User: The target is a winged helix-turn-helix domain-containing protein from Nocardioides.

Target sequence: MPDEPRRLKDPRELRAIAHPLRMAILEQLTMHGPLTATELSERLGESPANCSWHLRKLAEHNFVEEAESTGGRRRPWQVSSIGMGWNQEDDADAETLMAGHALTRMWLERWVDRFLTAEQAVADKPEWRRAATLSQSATWLTADELAEMNAEMSAVMMRHLDRLEDPSKRPEGAQLCELVGWGAPVDPSIAGESR

Starting nanobody, numbered sequentially like the target: DVQLVESGGGLVQPGGSLRLSCAASGDISSFFQMGWYRQAPGKQRELVATILNNGGTAYADSVKGRFTISRDNAKNTVYLQMNSLRPEDTAVYYCNAISMYLPLPMKSYWGQGTLVTVSS

The predicted pose of the binder on its target:
């Protein structure tokens, strides 16, 4: 098994994880694995046959593997790698770039959907409603300044990462929170053009 | 598995300098983020400096202008240059690496730590 994060360079690998159920399976196995296809189906509200089919698609590209069973029952599934990302290399072909962009879009859509769900879930909980936020800013930066500001945002988001892996560090009343952010150059028309 | 090994700690006078090194067993260009944390006796571990895979850096306010994080991908090593050291910088310094698991959670790796003592 790899002892380092996996870089995804093959458009077929990128497309293999670019599916809502396969993303959800990877999330469940990362958080709660190892799990059988039946256990996944119960958690995700899908048929065991559909979960098994998608597990096999992920396995074709080594994103998941069967784990040892601790009893006489069916073998559970687990994630195969300790991490993955997709960096665009200077010489990446158009197929790889398109697959990477599609995967990025799907992850952004999942994060937006989770935020909107959380807004509804906290509607009657004022302390959580006031803590949740959506914000945006725009300004003129060099590429180096943007990289520095993105690193500062990342440092804030990672402040309590140890609580994810160690429940004993979670204070009373803590709930799982997701923080998402990005900074990118945008079309200057948002800064100076009318419709 | 990823292993991180710190070195370069020691005893130094106030105003002095030290350079910490963190050697990784794997390709550090594959990590989303690497960084240095420190923990003084009786205190919580705190972030000192971080560097992203794109080269962006961030620092705690207490060390800005005095500490510089850098990396050498060819040597699989991250450095912390510490200048103008103060007694308040006395702590065990830990190297940290974060891989991005897509989806969640991110996986974090820690070194064993290296002691820095700033004392006259």
């Amino acid at each position: 098994m790899p002892d380092e994060p996996r870089r995804l360079k093959d458009p077929r690998e990128l497309r293999a994880i670019a599916h809502p159920l396969r993303m959800a399976i990877l999330e469940q196995l990362t958080m709660h694995g190892p799990l059988t296809a039946t256990e996944l189906s119960e958690r995700l509200g899908e048929s065991p046959a559909n979960c098994s089919w998608h597990l096999r698609k992920l396995a074709e590209h080594n994103f998941v593997e069967e784990a040892e069973s601790t009893g006489g029952r069916r073998r559970p599934w687990q994630v195969s790698s300790i991490g993955m990302g997709w960096n665009q290399e200077d010489d990446a072909d158009a197929e790889t770039l398109m697959a990477g962009h599609a995967l990025t879009r799907m992850w952004l859509e999942r994060w937006v959907d989770r935020f909107l769900t959380a807004e509804q879930a906290v509607a009657d909980k004022p302390e959580w409603r006031r803590a949740a936020t959506l914000s945006q800013s725009a300004t003129w930066l060099t590429a180096d300044e943007l990289a520095e500001m993105n690193a500062e945002m990342s440092a804030v988001m990672m402040r309590h990462l140890d609580r994810l892996e160690d429940p004993s560090k979670r204070p009373e009343g803590a709930q799982l929170c997701e923080l998402v952010g990005w900074g990118a150059p945008v079309d200057p028309s948002i800064a100076g053009e009318s419709r | 598995d990823v292993q991180l090994v710190e070195s370069g700690g020691g005893l130094v006078q106030p105003g002095g300098s030290l350079r910490l090194s963190c050697a990784a067993s794997g390709d550090i260009s594959s990590f989303f983020q690497m960084g240095w944390y420190r923990q003084a006796p009786g205190k919580q571990r705190e972030l000192v400096a971080t560097i992203l895979n794109n080269g962006g850096t961030a620092y705690a306010d207490s060390v800005k202008g005095r500490f510089t994080i850098s990396r050498d991908n060819a040597k699989n090593t991250v450095y912390l240059q510490m200048n103008s050291l103060r007694p308040e910088d006395t702590a065990v310094y830990y190297c940290n690496a974060i891989s991005m698991y897509l989806p969640l959670p991110m996986k974090s790796y820690w070194g064993q730590g290296t002691l820095v003592t700033v004392s006259s």

Structures and outcomes here are computed, not measured, so every statement about binding is a prediction from a modelled interface.

What does Y101F/P103F do in the binder's CDR3?

Model: The model makes this design more likely to bind, and it becomes the parent sequence. Tyr101 lay along the target's Ser81–Gly83 loop, whereas Phe101 settles against Leu26, Thr30, Val79 and Met84. Phe103 gives up proline's contacts with the target's Leu26 and Glu27, keeps Trp107 and adds Thr104 and Trp111. Both rings find largely nonpolar surroundings, which probably helps, though neither can be credited alone.

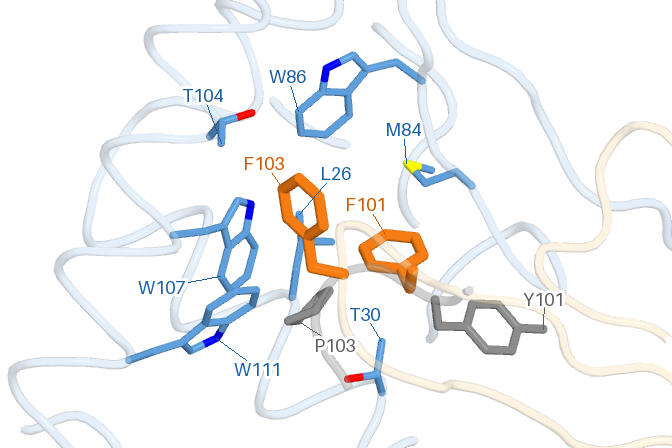
Y101F/P103F near the target's Leu26, Met84, Trp107 and Trp111, with old side chains gray, new ones orange and target residues blue. In every panel, a dashed line is a polar contact in that particular model; the description keeps to bonds found in a majority of the models.

User: What about L52D/K107R, in CDR2 and CDR3?

Model: Binding is predicted to be less likely, so the parent sequence stays. Arg107 turns lysine's contact with the target's Glu165 into a salt bridge. However, Leu52 rested on the target's helix at Ala151 and Ser154, and Asp52 only grazes Ala151. The binder's Gln33 also loses its hydrogen bond to Ser154. Those losses may outweigh the new charge pair.

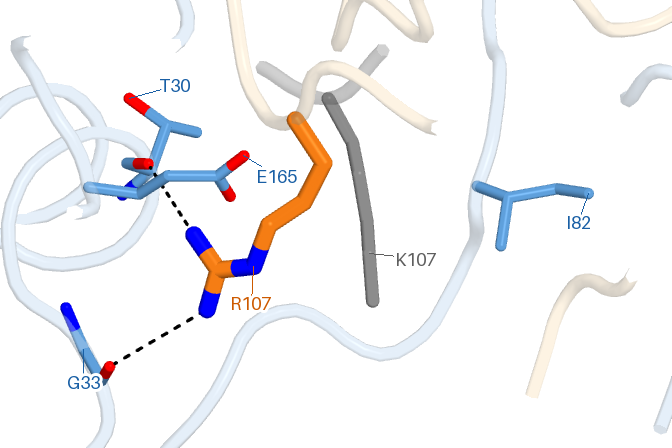
K107R with the target's Thr30, Ile82 and Glu165.

User: And T57K/M106Y?

Model: This design is more likely to bind, by the model, and is the new parent sequence. In CDR2, Lys57 skims the target's Glu148 and Ala151 just as threonine did. In CDR3, Tyr106 keeps methionine's contacts with the target's Val79 and Ile82 and adds Thr30. The broader ring is a plausible explanation, but it is not tested alone.

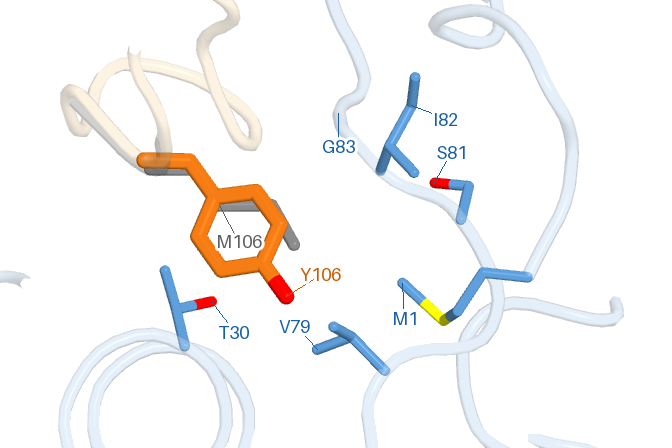
M106Y with the target's Thr30, Val79 and Ile82.

User: How does S29F/M100Q compare?

Model: The predicted chance of binding is about the same, and neither substitution is kept. Ser29 in CDR1 hardly reached the target's Arg7, and Phe29 finds no lasting partner. Gln100 loses methionine's contact with the target's Met158 but keeps the backbone hydrogen bond to Met84, which needs no particular side chain.

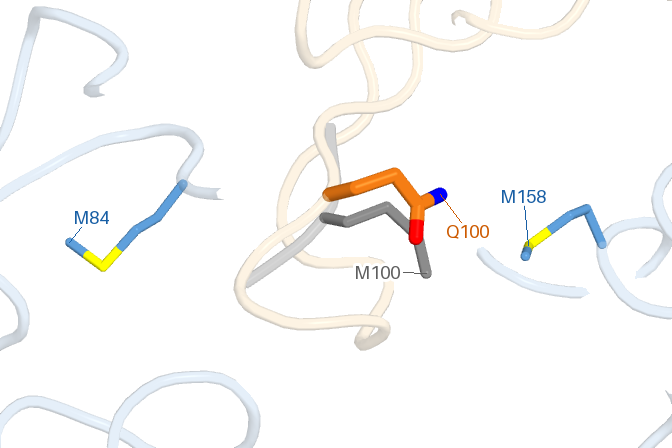
M100Q with the target's Met84 and Met158.

User: What if M100Q comes with a CDR2 substitution, as T50W/M100Q?

Model: The design is far less likely to bind, by the model, which cannot place it reliably. The parent sequence stands. Thr50 sat just at the edge of contact with the target's Ala151 and Ala155. Since Gln100 was tolerated before, I suspect tryptophan is too bulky beside that helix.

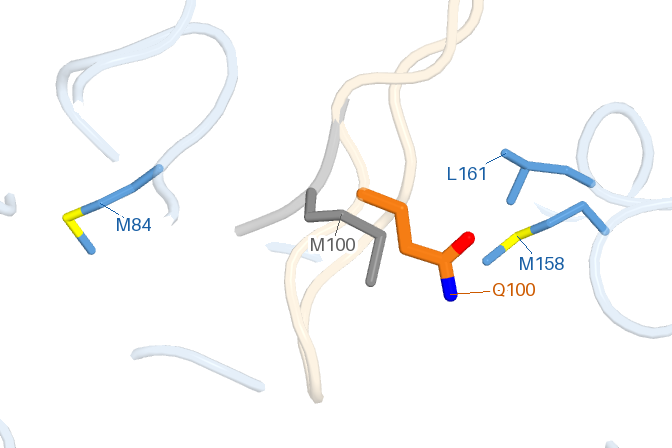
M100Q with the target's Met84 and Met158, the variant laid onto the earlier design's pose.

User: What happens with D27E/L102Y?

Model: Predicted binding is essentially unchanged, so both are dropped. Glu27 in CDR1 keeps the backbone hydrogen bond to the target's Glu4 and adds contact, but brings like charges together. Tyr102 trades leucine's packing on the target's Ile17 and Met84 for Leu8, Gly85, Trp86 and Leu103. It retains Trp107 and the backbone bond to Met84, so there seems to be room for a ring.

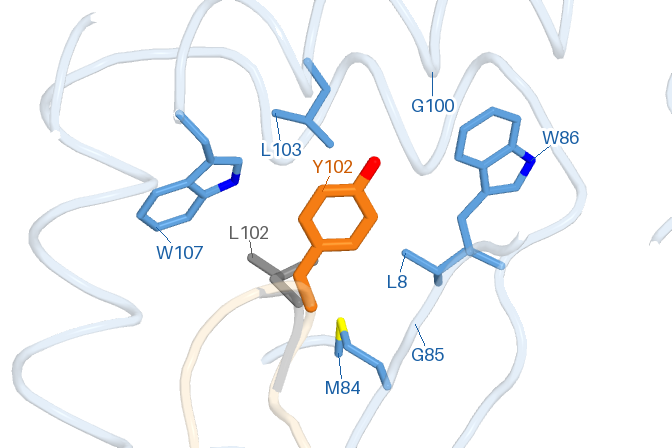
L102Y with the target's Leu8, Met84, Trp86 and Trp107.

User: And L52M/I98R?

Model: The model finds it about as likely to bind, and the parent sequence stays. Met52 covers the target's Ala151 and Ser154 as leucine did, as one might expect of another flexible nonpolar chain. Arg98 in CDR3 nearly loses isoleucine's contacts with the target's Met158 and Leu161, and the binder's Gln33 loses its bond to Ser154. The contacts do not explain why this costs so little.

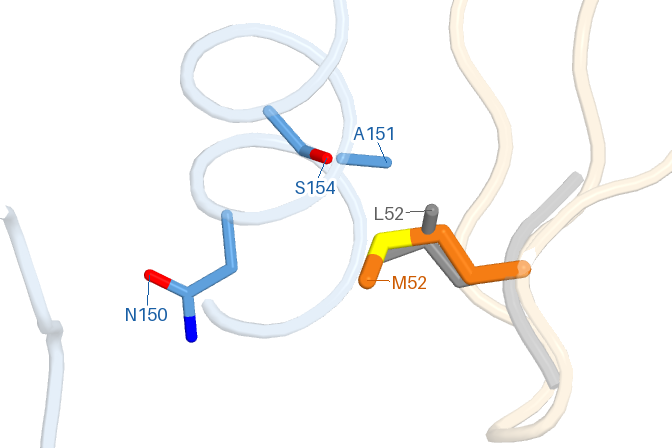
L52M with the target's Asn150, Ala151 and Ser154.

User: What does F103G/Y106H do?

Model: It makes binding less likely in the model and is not kept. Without a side chain, Gly103 leaves the target's Trp107 and Trp111. His106 holds Thr30 and Val79 but lets go of Ile82. The binder's Ser99 and Met100 also lose hydrogen bonds to the target's backbone at Ile82 and Met84, suggesting that CDR3 sits less securely.

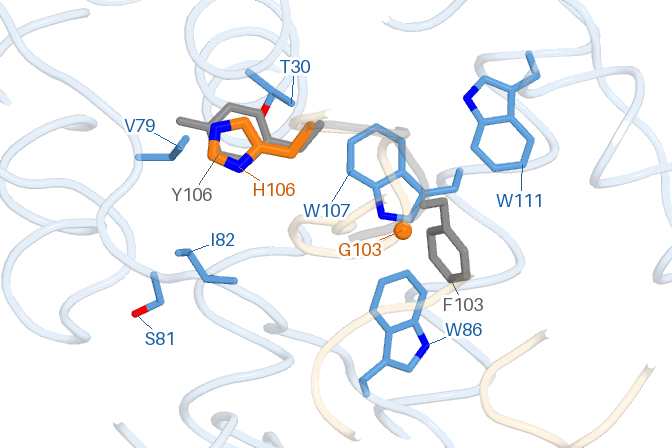
F103G/Y106H with the target's Thr30, Val79, Ile82, Trp107 and Trp111.

User: How about F32L/F101R?

Model: Predicted binding becomes much less likely, so the parent sequence holds. In CDR1, Phe32 lay against the target's Ser154 and Met158, while Leu32 only brushes Met158. Arg101 makes no lasting contact where phenylalanine met the target's Leu26, Val79, Gly83 and Met84, and the binder's Leu102 loses its backbone bond to Met84. A charge probably suits that nonpolar patch poorly, though Leu32 may contribute.

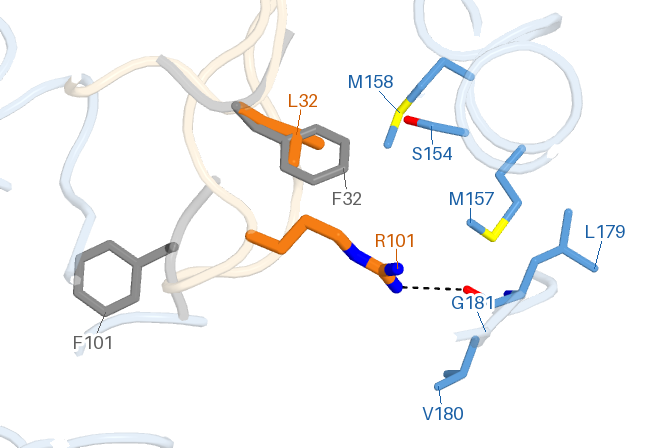
F32L/F101R with the target's Ser154, Met157 and Met158, the old binder laid onto the new pose.

User: What about F32Y/T50W/M100Q?

Model: This design is far less likely to bind, by the model, and is set aside. No trustworthy pose emerges, so the new contacts are unknown. T50W/M100Q already fared this way, which leaves little to learn about adding a hydroxyl to the binder's Phe32.

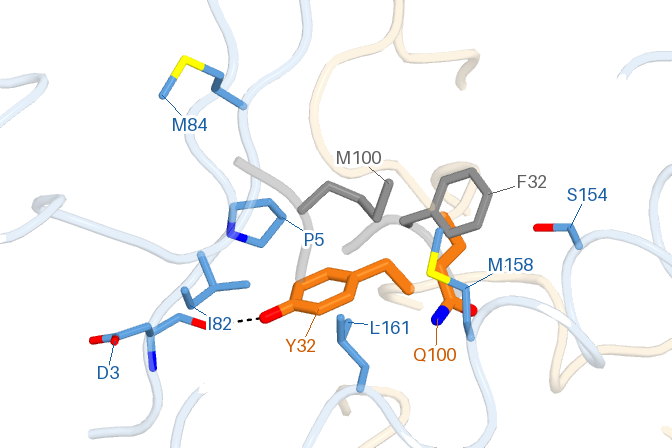
F32Y/M100Q with the target's Met84, Ser154 and Met158.

User: And L52Y/F101V?

Model: The modelled likelihood of binding drops sharply, again without a dependable pose, and the parent sequence stays. Tyrosine may be too large for leucine's place against the target's Ala151 and Ser154, or valine too short to span the patch between Leu26 and Met84. This pair cannot separate the two ideas.

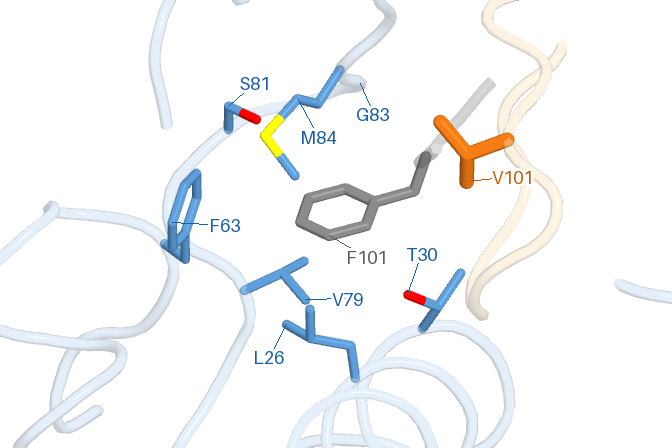
F101V with the target's Leu26, Val79 and Met84, the variant laid onto the earlier design's pose.

User: What comes of S29F/Q33F/T50W?

Model: Binding is much less likely, by the model, and nothing is carried forward. The binder shifts, and none of the new rings holds a contact. Phe33 cannot make glutamine's hydrogen bond to the target's Ser154, and the binder's Ala58 leaves Ala151. Trp50 again accompanies a large drop, this time without Gln100, which strengthens the suspicion against it.

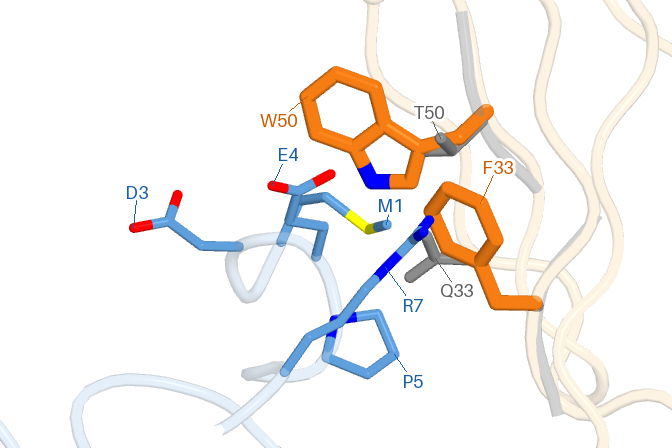
Q33F/T50W with the target's Asp3, Glu4, Pro5 and Arg7, the old binder laid onto the new pose.

User: How does G56E/S108V fare?

Model: The model rates it far less likely to bind, leaving the parent sequence in place. Gly56 in CDR2 barely reached the target. Glu56 touches Ala147 but brings its negative charge near the target's Asp144. In CDR3, Val108 touches the target's Leu161 but loses both side-chain and backbone hydrogen bonds that serine made to Glu165. Repulsion and lost bonds could each contribute.

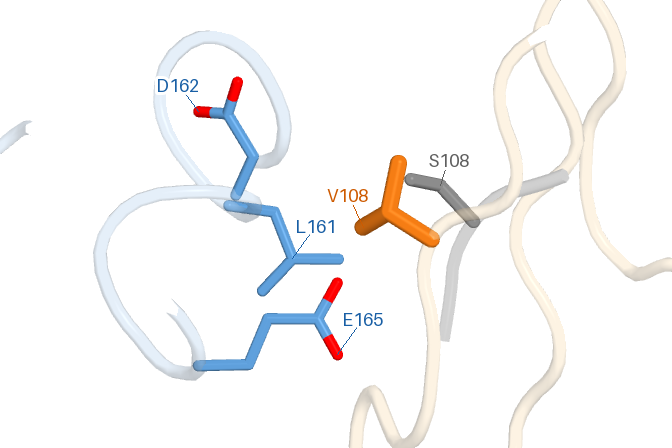
S108V with the target's Leu161, Asp162 and Glu165.

User: And F101W/F103Y?

Model: The prediction hardly moves, so neither is adopted. Trp101 keeps phenylalanine's partners and adds the target's Thr30 and Phe63. Tyr103 stays on the target's Trp107 and Trp111 and hydrogen-bonds to Thr104, while the binder's Leu102 loses Trp107. Both sites appear to accept larger rings without a net benefit.

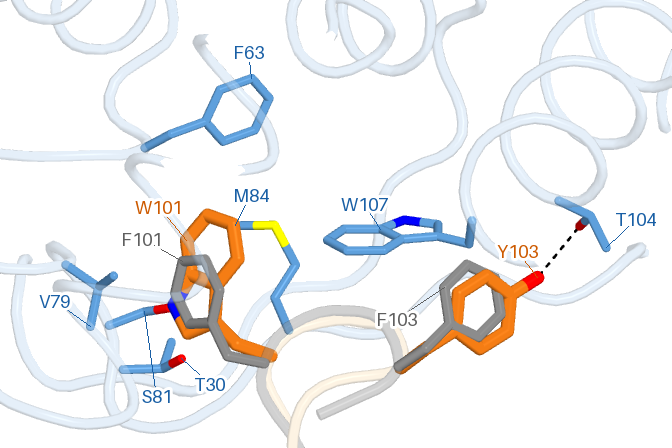
F101W/F103Y with the target's Thr30, Phe63, Thr104 and Trp107.

User: What does M100Q/F101I/F103G give?

Model: It is about as likely to bind, by the model, and the parent sequence stays. Gln100 keeps the backbone bond to the target's Met84. Ile101 swaps Leu26 for Thr30 and retains Val79, Gly83 and Met84, so an aromatic ring seems unnecessary. Gly103 loses both target tryptophans, surprisingly without a net penalty. The earlier F103G/Y106H decline may therefore reflect His106 or that particular combination.

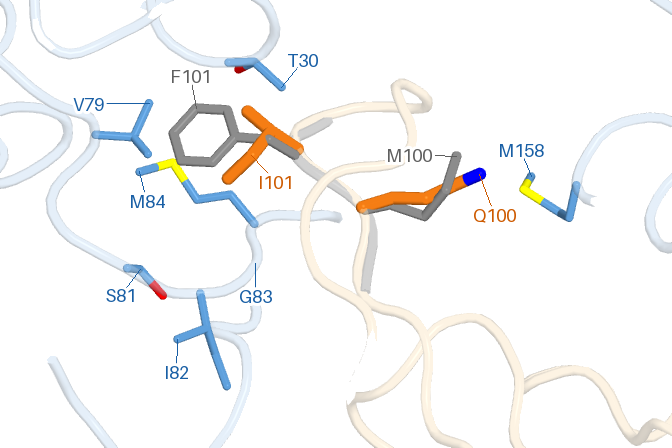
M100Q/F101I with the target's Thr30, Val79, Met84 and Met158.

User: What about L52Y/I98F/Y106F?

Model: The design is predicted to be much less likely to bind and is discarded. Phe106 keeps tyrosine's contacts, but Tyr52 loses the target's Ala151 and Phe98 loses Met158. The binder's Phe32 and Gln33 both leave Ser154. Large rings may fit poorly along this helix, and both designs containing Tyr52 fall steeply, though it never appears alone.

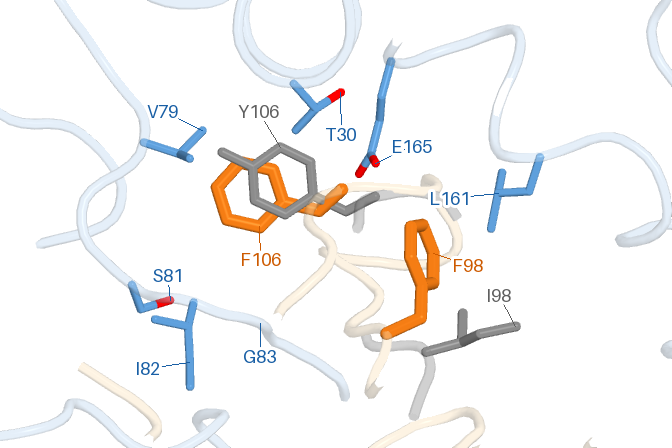
I98F/Y106F with the target's Thr30, Val79, Ile82 and Leu161.

User: And G56A/M100R/F101I?

Model: By the model, this design is more likely to bind, and it becomes the parent sequence. Ala56 rests a methyl group on the target's Ala147 without glutamate's charge. Arg100 loses the target's Met158 but preserves the backbone bond to Met84, and Ile101 keeps phenylalanine's partners while adding Thr30. The binder's framework Lys64 gains a salt bridge to Glu148, although its Phe31, Phe32 and Leu102 lose contacts. No single substitution can take the credit.

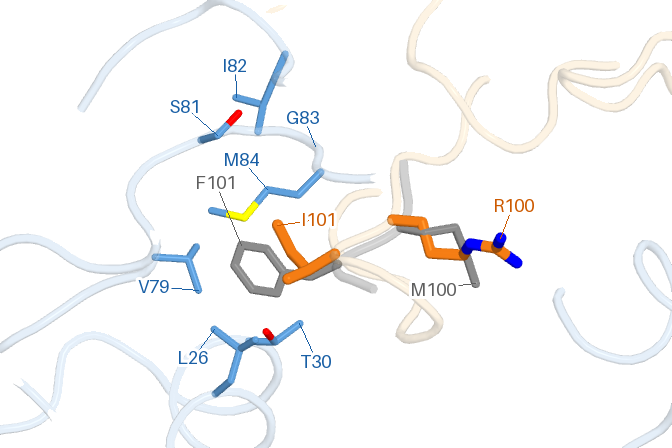
M100R/F101I with the target's Leu26, Thr30, Val79 and Met84.

User: Which design is best overall, and what does this target want?

Model: The best carries G56A/T57K/M100R/Y101I/P103F/M106Y. It is predicted to be far more likely to bind than the start, with a confidently modelled interface.

Final sequence: DVQLVESGGGLVQPGGSLRLSCAASGDISSFFQMGWYRQAPGKQRELVATILNNGAKAYADSVKGRFTISRDNAKNTVYLQMNSLRPEDTAVYYCNAISRILFLPYKSYWGQGTLVTVSS

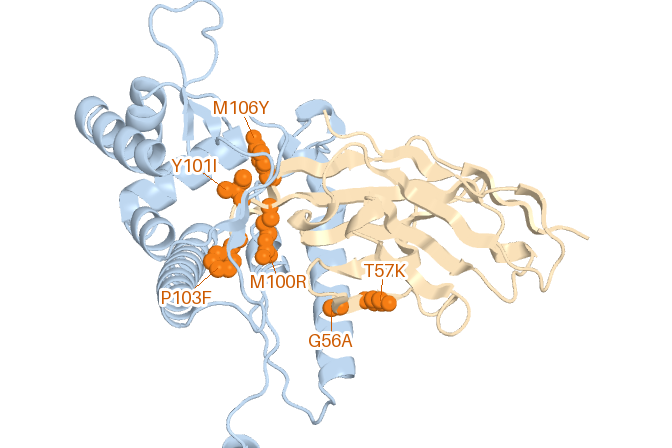
The final complex, with the target pale blue, the binder pale orange and side chains that differ from the start as orange spheres.

The predictions favor a CDR3 whose backbone bonds to the target's Met84 through positions 100 and 102, with considerable side-chain freedom at 100. They favor isoleucine or a nonpolar ring at 101, against the target's Leu26, Thr30, Val79 and Met84, and tyrosine at 106, on Thr30, Val79 and Ile82. Phe103 suits the target's Trp107 and Trp111, though it can be spared in one context.

Along the target's helix from Ala147 to Glu165, the predictions favor modest side chains in the binder: threonine at 50, leucine or methionine at 52 and alanine at 56. Gln33 and Ser108 supply hydrogen bonds to the target's Ser154 and Glu165, and Lys64 pairs with Glu148 and Glu152.

They disfavor designs with bulky rings at binder positions 50 or 52, acidic residues at 52 or 56, arginine or valine at 101, or valine at 108. Each of these appears only alongside other substitutions, so the individual warnings remain inferences.